Mutating a minibinder against a type-4 uracil-DNA glycosylase

The target was a type-4 uracil-DNA glycosylase from the Patescibacteria group.

Target sequence: MDLSQKDNLLLAIKEEVIACQKCELYKTRILPVVGQGNHDAEIMFIGEAPGASEDKTGVPFCGSAGQVLNQLLASVGIKREEVYIANILKDRPPGNREPAAEDIAACTPYLLRQIAAIEPKIIATLGNYATHFILEKFGVAESSLGISRLRGKKLAARDPLTQKSYIIIPLYHPAVAVYNSQQLDTLKEDFQILALQLKET

Starting sequence of the 81-residue minibinder: QKEGLDPEEFYDSFKLYQRDPEKFKKEFEELAKKTRDIEEARKRYENAKRELAEGDKENPLKLFNVWYDEKFLKIVEKRNQ

Here is the predicted structure of the unmutated complex.
Amino acid sequence: MDLSQKDNLLLAIKEEVIACQKCELYKTRILPVVGQGNHDAEIMFIGEAPGASEDKTGVPFCGSAGQVLNQLLASVGIKREEVYIANILKDRPPGNREPAAEDIAACTPYLLRQIAAIEPKIIATLGNYATHFILEKFGVAESSLGISRLRGKKLAARDPLTQKSYIIIPLYHPAVAVYNSQQLDTLKEDFQILALQLKET
Amino acid sequence: QKEGLDPEEFYDSFKLYQRDPEKFKKEFEELAKKTRDIEEARKRYENAKRELAEGDKENPLKLFNVWYDEKFLKIVEKRNQ
């Protein structure tokens, strides 16, 4: 798919997300957080849901965890504008409410269409929730393992609906280095694995 | 951190605390009762205080980290009496 076609698909998805009222989350959001980055990215980062900073700006991973993500990308020479960053949910759950099953079901098709349009080679999942969700969606047997067992591994996956193949690399959520700066080195090591895989693809 | 939560499990624990405090309390107490390494618990508490002193001192995750490690250490210390 050429970049012009990718741009058209992603613009359509963005317009649908902005207008979406399929679940209750639109009633309390400030701004939808559609996703950001290179529409032709080789790496797509996927997190769980927007937080308070993201809700105010419409930009994914723009708070303190987002600053850690920027540091990690810089540590391996990847520019943030070269990747695509998105969450499973496009709207912030109010008051730290756990996302309801209907919120997930309503919002998931947008994420799957973003993945199909971008055609990344690598899907980097940020945190336990996003990892479990993506591995289950692609039928990866390791989906029952916790993130501490999976982080930094390269897991081959094939989307049964589109027949496209991905390498899934589970990662700790960048928030872990916000409260414990000693974990930044652990995260940097995992990002080296991501960067090496990028060279191989 | 063999006896405590790994970093991601700790972040998930923070989210659980916000969403379901009673379930969090039950799981927290069970984990703390199993912990044997008082020096590790002390190190985590001192590190949590250091992390809070850096940057945004009102960051909710950092505040939770200090509270968590302090409470955990107190349970472990009590078991050594």
């Amino acid at each position: 798919m050429d970049l012009s076609q990718k741009d058209n698909l992603l613009l359509a998805i963005k317009e649908e997300v902005i207008a979406c009222q399929k679940c209750e989350l639109y009633k309390t959001r400030i701004l939808p957080v559609v996703g950001q980055g290179n529409h032709d990215a080789e790496i797509m980062f996927i997190g769980e849901a927007p937080g308070a900073s993201e809700d105010k700006t419409g930009v994914p991973f723009c708070g303190s965890a987002g600053q850690v993500l920027n540091q990690l990308l810089a540590s391996v020479g990847i520019k943030r504008e070269e990747v695509y960053i998105a969450n499973i949910l496009k709207d912030r759950p109010p008051g730290n409410r756990e996302p309801a099953a209907e919120d997930i079901a309503a919002c998931t098709p947008y994420l799957l269409r973003q993945i199909a349009a971008i055609e990344p080679k690598i899907i980097a999942t940020l945190g336990n929730y996003a990892t479990h969700f993506i591995l289950e969606k692609f039928g990866v047997a390791e989906s029952s393992l916790g993130i501490s067992r999976l982080r930094g591994k390269k897991l081959a996956a094939r989307d049964p609906l589109t027949q496209k193949s991905y390498i899934i690399i589970p990662l700790y959520h960048p928030a872990v280095a916000v409260y414990n700066s000693q974990q930044l080195d652990t995260l940097k090591e995992d990002f080296q694995i991501l960067a090496l895989q990028l060279k191989e693809t | 951190q063999k006896e405590g939560l790994d970093p991601e499990e700790f972040y998930d624990s923070f989210k659980l605390y916000q969403r379901d405090p009673e379930k969090f309390k039950k799981e927290f107490e069970e984990l703390a009762k199993k912990t044997r390494d008082i020096e590790e618990a002390r190190k985590r508490y001192e590190n949590a205080k250091r992390e809070l002193a850096e940057g945004d001192k009102e960051n909710p995750l950092k505040l939770f980290n200090v509270w968590y490690d302090e409470k955990f250490l107190k349970i472990v210390e009590k078991r050594n009496q």

Every structure and every change in binding described here was predicted, not measured.

The binder mutation Gln18Asn gave weaker predicted binding than the starting design, which served as the reference until a mutant improved on it. The mutation kept an amide in helix 1 but shortened its reach. Neither design could be placed reliably on the target, so no contact explained the loss.

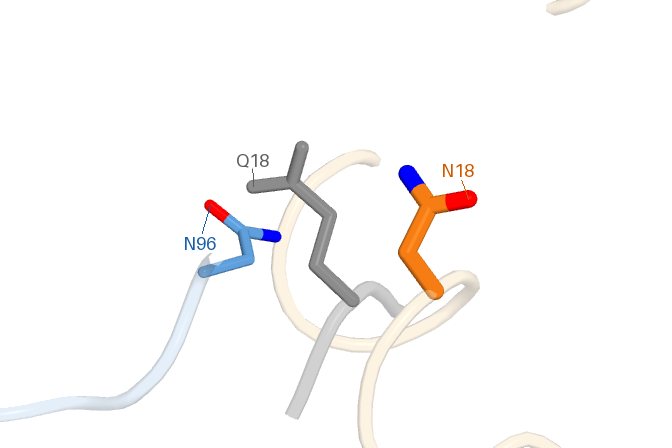
Gln18Asn is shown near target Asn96, with the old side chain in gray, the new one in orange and the target in blue. Each close-up shows one of several predicted models, with close polar atoms joined by dashes; the description keeps to bonds found in a majority of the models.

Relative to the reference, Phe10Tyr weakened the predicted association with the target. It added a hydroxyl to an aromatic ring in helix 1. The binding mode remained uncertain, leaving the cause unknown.

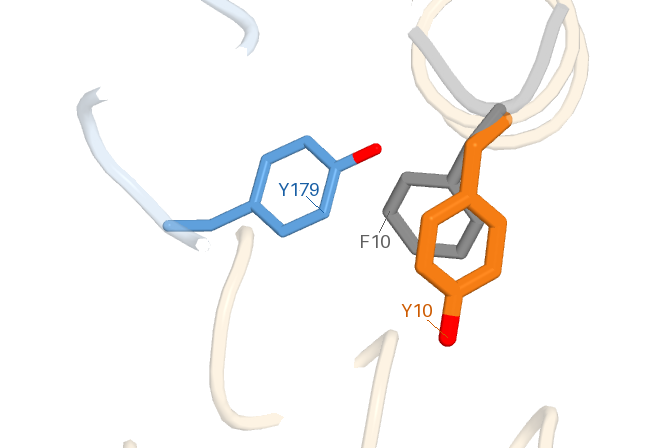
Phe10Tyr is shown with target Tyr179.

For predicted binding, Glu54Lys was beneficial, and this mutant became the reference. The binder now had a well-defined position on the target, with Lys54 in helix 3 hydrogen-bonding to target Ser181. Lysine can donate a hydrogen bond where glutamate normally only accepts, which may have helped, as may the reversal of charge.

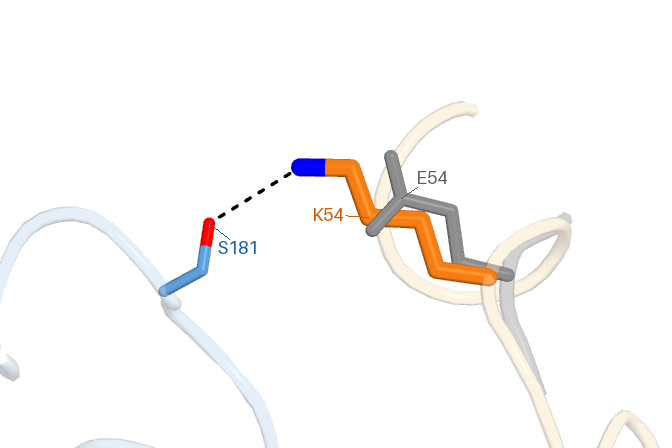
Glu54Lys is shown with target Ser181.

Glu51Tyr was computed to bind more weakly than the reference. Glu51, also in helix 3, had rested against target Tyr179, Asn180 and Ser181, hydrogen-bonding to both the backbone and the side chain of the serine. With tyrosine, the binder's placement became uncertain again. A bulky phenol probably could not reproduce the carboxylate's hydrogen bonds.

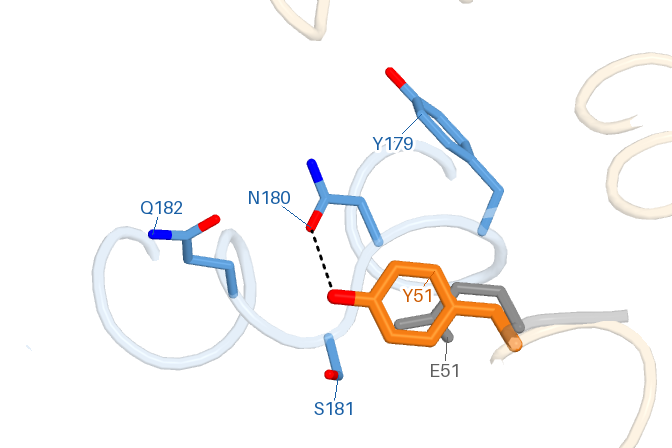
Glu51Tyr is shown with target Tyr179, Asn180, Ser181 and Gln182.

Asp69Arg strengthened the modelled association and was carried forward. Neither residue at this helix 4 position made a lasting contact with the target. The gain may have come from overall charge or from the binder's own fold, since arginine suits a helix better than aspartate does.

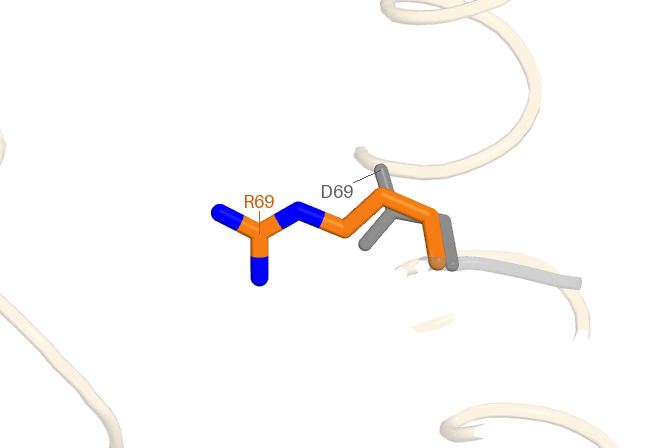
Asp69Arg is shown with no target residue close enough to draw.

Glu8Lys/Phe10Trp was very harmful to predicted binding. In helix 1 of the reference, Glu8 lay against target Gly127, Ile147 and Tyr172 and hydrogen-bonded to the backbone of target Asn128 and His173, while Phe10 leaned on target Tyr179. The mutant had no dependable binding mode. Lysine cannot accept hydrogen bonds as glutamate does, and tryptophan may have been too large, but the two effects could not be separated.

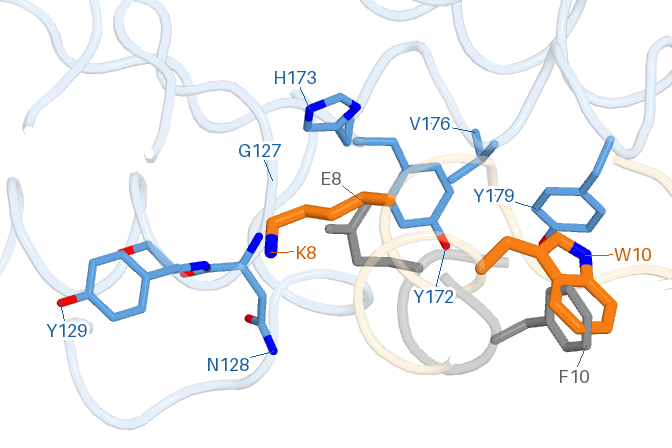
Glu8Lys/Phe10Trp is laid onto the reference pose, with target Gly127, Asn128, Tyr172, His173 and Tyr179 among the residues drawn.

Glu8Gln gave stronger predicted binding than the reference and was kept. Glutamine still touched target Gly127, Ile147 and Tyr172 and retained the hydrogen bond to the His173 backbone, although the bond to Asn128 disappeared. Losing a hydrogen bond therefore need not be a net loss. A neutral amide plausibly cost less to withdraw from water than a charged group in these partly nonpolar surroundings.

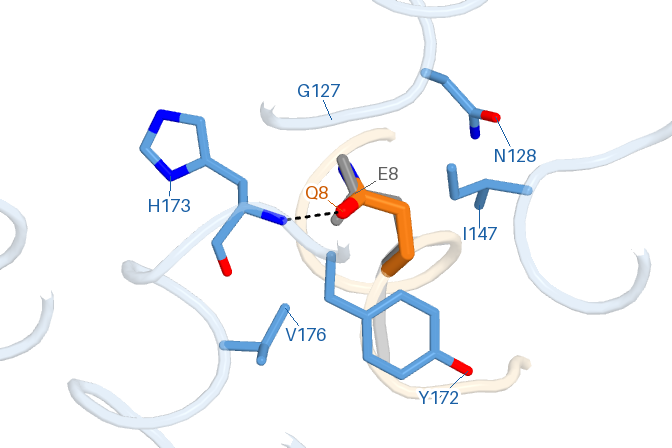
Glu8Gln is shown with target Gly127, Asn128, Ile147, Tyr172, His173 and Val176.

Relative to the new reference, Gln8Asp/Glu27Lys greatly weakened the computed association. Asp8 kept glutamine's contacts and regained the bond to the target Asn128 backbone, and binder Asp6 came to rest against target Ser148. Position 27, in helix 2, had no stable partner on the target before or after. The contacts did not explain so large a loss, and either mutation could have contributed.

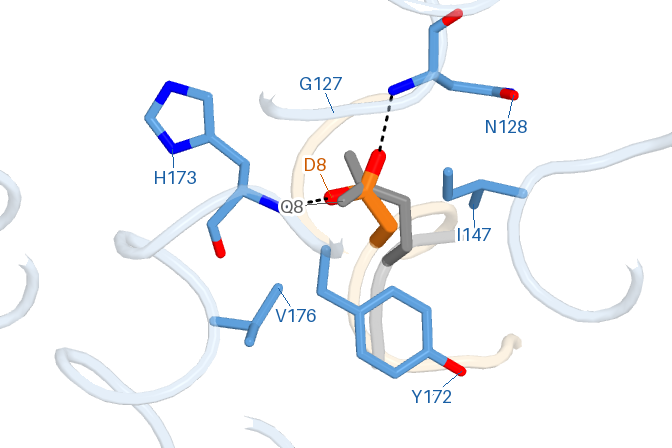
Gln8Asp from the double mutant is shown with target Gly127, Asn128, Ile147, Tyr172, His173 and Val176.

Gly4Phe/Ile38Pro was beneficial for modelled binding, and both mutations entered the reference. Position 4 lay in a loop and position 38 in helix 3, and neither engaged the target consistently in either design. Removing glycine and adding proline both restrict a backbone, so an effect on the binder's conformation was conceivable, but neither mutation could be credited alone.

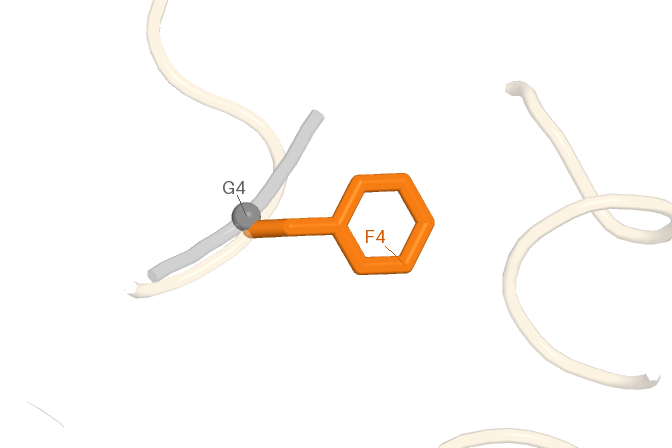
Gly4Phe is shown with no target residue near enough to draw.

Leu61Val was predicted to bind more weakly than the reference. Leu61, in helix 4, had made nonpolar contact with target Ala175 and Tyr179. Valine kept Tyr179 but exchanged Ala175 for Val178. The shorter side chain probably fitted this surface less well, and its branching near the backbone is also less favorable in a helix.

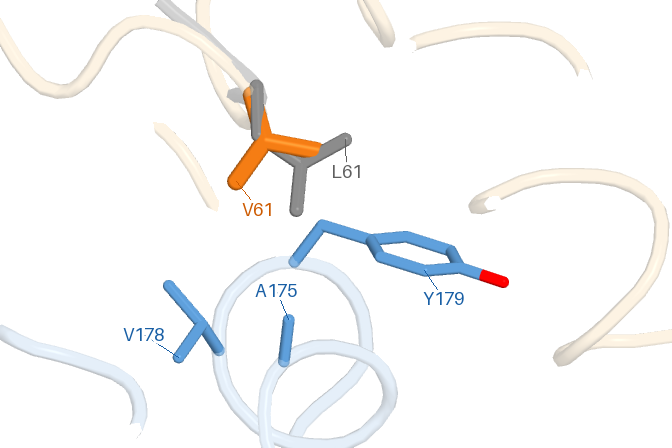
Leu61Val is shown with target Ala175, Val178 and Tyr179.

Leu63Lys did not appreciably alter the predicted association, and the reference kept leucine. Although close to Leu61 in helix 4, this position formed no persistent target contact with either side chain, which may be why it tolerated a charge.

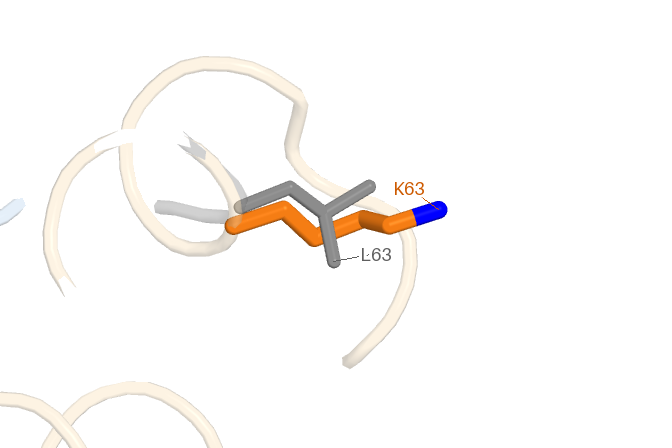
Leu63Lys is shown with no target residue within drawing range.

For computed binding, Gln8Asp on its own was harmful. Aspartate hydrogen-bonded to the backbone of target Asn128 and His173 and still touched Ile147 and Tyr172, but it traded Gly127 for Val176. Both acidic residues had now done worse than glutamine despite their added hydrogen bond, suggesting that the site disfavored negative charge. The loss was smaller than with Gln8Asp/Glu27Lys, though the reference had changed in between.

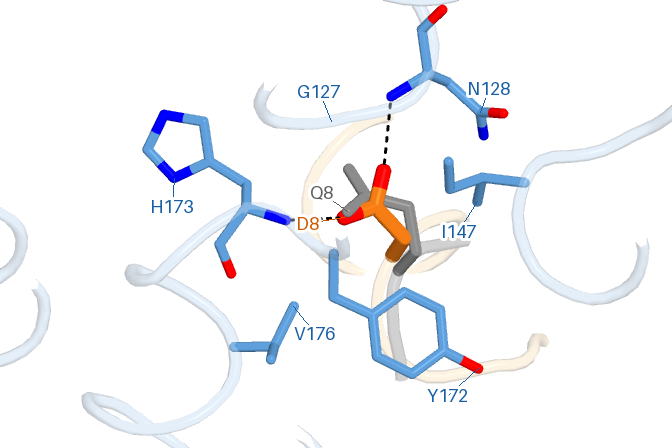
The single mutation Gln8Asp is shown with target Gly127, Asn128, Ile147, Tyr172, His173 and Val176.

Pro7His gave far weaker predicted binding than the reference. Pro7, in helix 1, had nestled against target Tyr172, Val176 and Gln183, with its backbone hydrogen-bonded to target Tyr179. Histidine kept most of this and added hydrogen bonds to target Asn180 and Gln183, but lost Tyr172. Farther away, binder Gln18 left target Asn96, binder Arg19 lost its salt bridge to target Glu48, and binder Asn59 lost its hydrogen bond to target Ser64. The larger ring may have shifted the whole binder, gaining local bonds at the expense of distant ones.

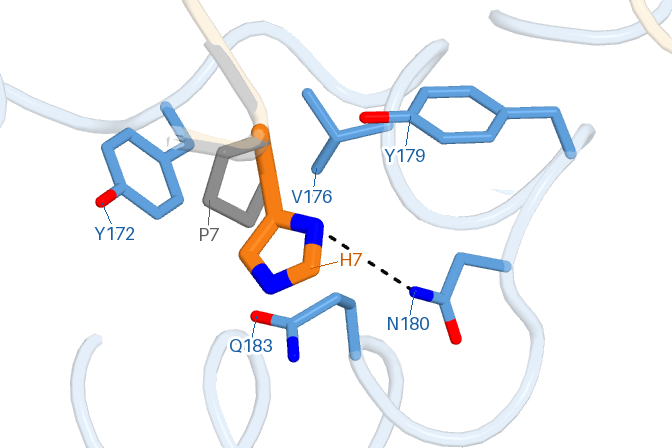
Pro7His is shown with target Tyr172, Val176, Tyr179, Asn180 and Gln183.

Relative to the reference, Phe10Lys weakened the modelled association. Lysine still lay against target Tyr179, and binder Asn65 joined it there, but binder Asp6 lost its hydrogen bond to target Ser148. A flexible, charged chain was presumably a poorer partner for the tyrosine than a flat ring.

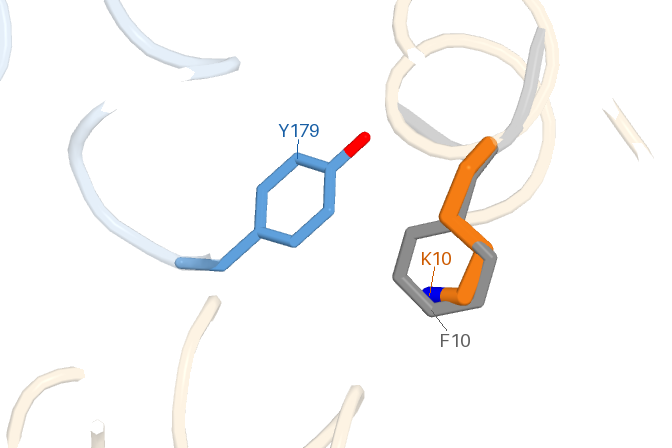
Phe10Lys is shown with target Tyr179.

Phe10Leu was very harmful to predicted binding. Leucine also touched target Tyr179, as binder Lys62 and Asn65 now did, but Lys62 left target Val178 and the bond from binder Asn59 to target Ser64 vanished. Hydrophobicity alone seemed insufficient, and the exact shape of phenylalanine may have kept the surrounding interface aligned. Why leucine fared worse than lysine was not clear.

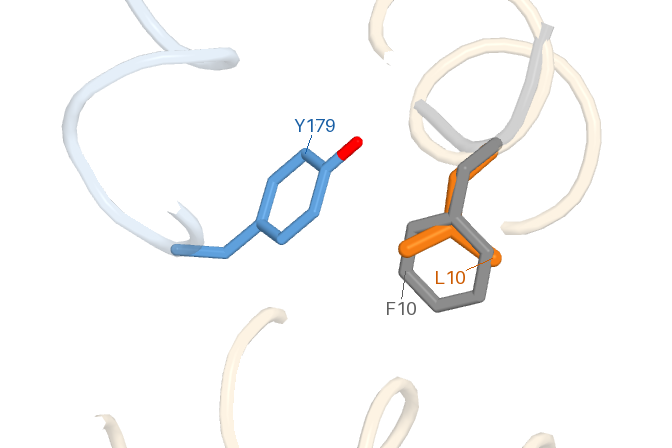
Phe10Leu is shown with target Tyr179.

Gln8Leu/Arg19Gln was computed to bind far more weakly than the reference. Leu8 touched target Ile147, Tyr172 and Val176 but gave up Gly127 and the hydrogen bond to the His173 backbone. Farther along helix 1, Arg19 had formed a salt bridge with target Glu48 and lain along target Arg97 and Glu98. Gln19 kept only Glu98 and added a backbone-to-backbone hydrogen bond with target Asn96. Binder Asp6 and Pro7 also lost their contacts with target Ser148 and Tyr172, respectively. Each mutation removed a polar interaction, so the loss could not be assigned to just one.

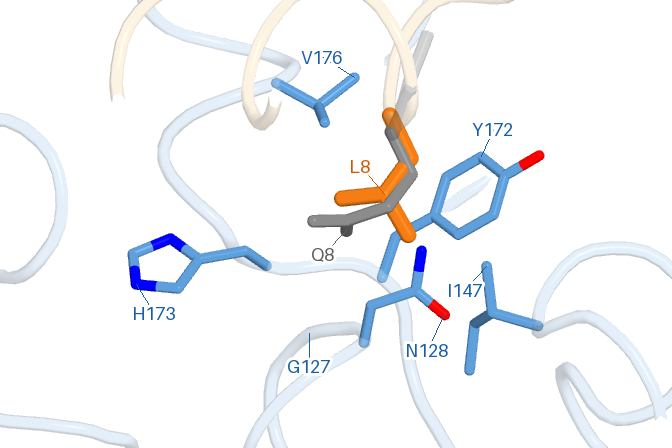
Gln8Leu from the double mutant is shown with target Gly127, Asn128, Ile147, Tyr172, His173 and Val176.

The best design overall was Gly4Phe/Glu8Gln/Ile38Pro/Glu54Lys/Asp69Arg. It was predicted to bind far better than the starting design, and its interface was modelled with confidence.

Final sequence: QKEFLDPQEFYDSFKLYQRDPEKFKKEFEELAKKTRDPEEARKRYENAKRELAKGDKENPLKLFNVWYREKFLKIVEKRNQ

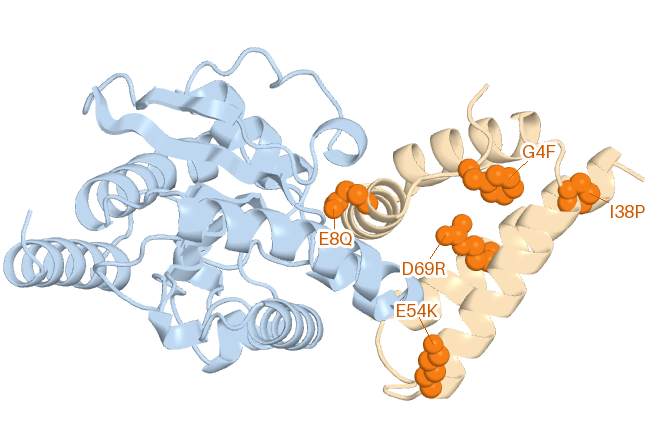
The final complex is shown with the target in pale blue, the binder in pale orange and the side chains that differ from the start as orange spheres.

The predictions favored a binder that met this target mainly through helix 1. There they preferred compact proline at position 7, neutral glutamine at 8 reaching the target His173 backbone, and phenylalanine at 10 against target Tyr179. Binder Arg19 supplied a salt bridge to target Glu48, though it was never mutated alone. Beyond helix 1, they favored Glu51 and Lys54 as hydrogen-bond partners for target Ser181, and Leu61 against target Ala175 and Tyr179. Binder Asp6, Tyr11, Asp12, Asn59 and Lys62 also contacted the target but were not varied. Asp69Arg and the Gly4Phe/Ile38Pro pair helped without lasting target contacts.

The predictions argued against histidine at binder position 7, an acid at 8, any of the tested replacements for Phe10, tyrosine at 51, and the shorter side chains tried at 18 and 61. Overall, they favored side chains whose shape and charge preserved the whole interface over those that merely added a local hydrogen bond.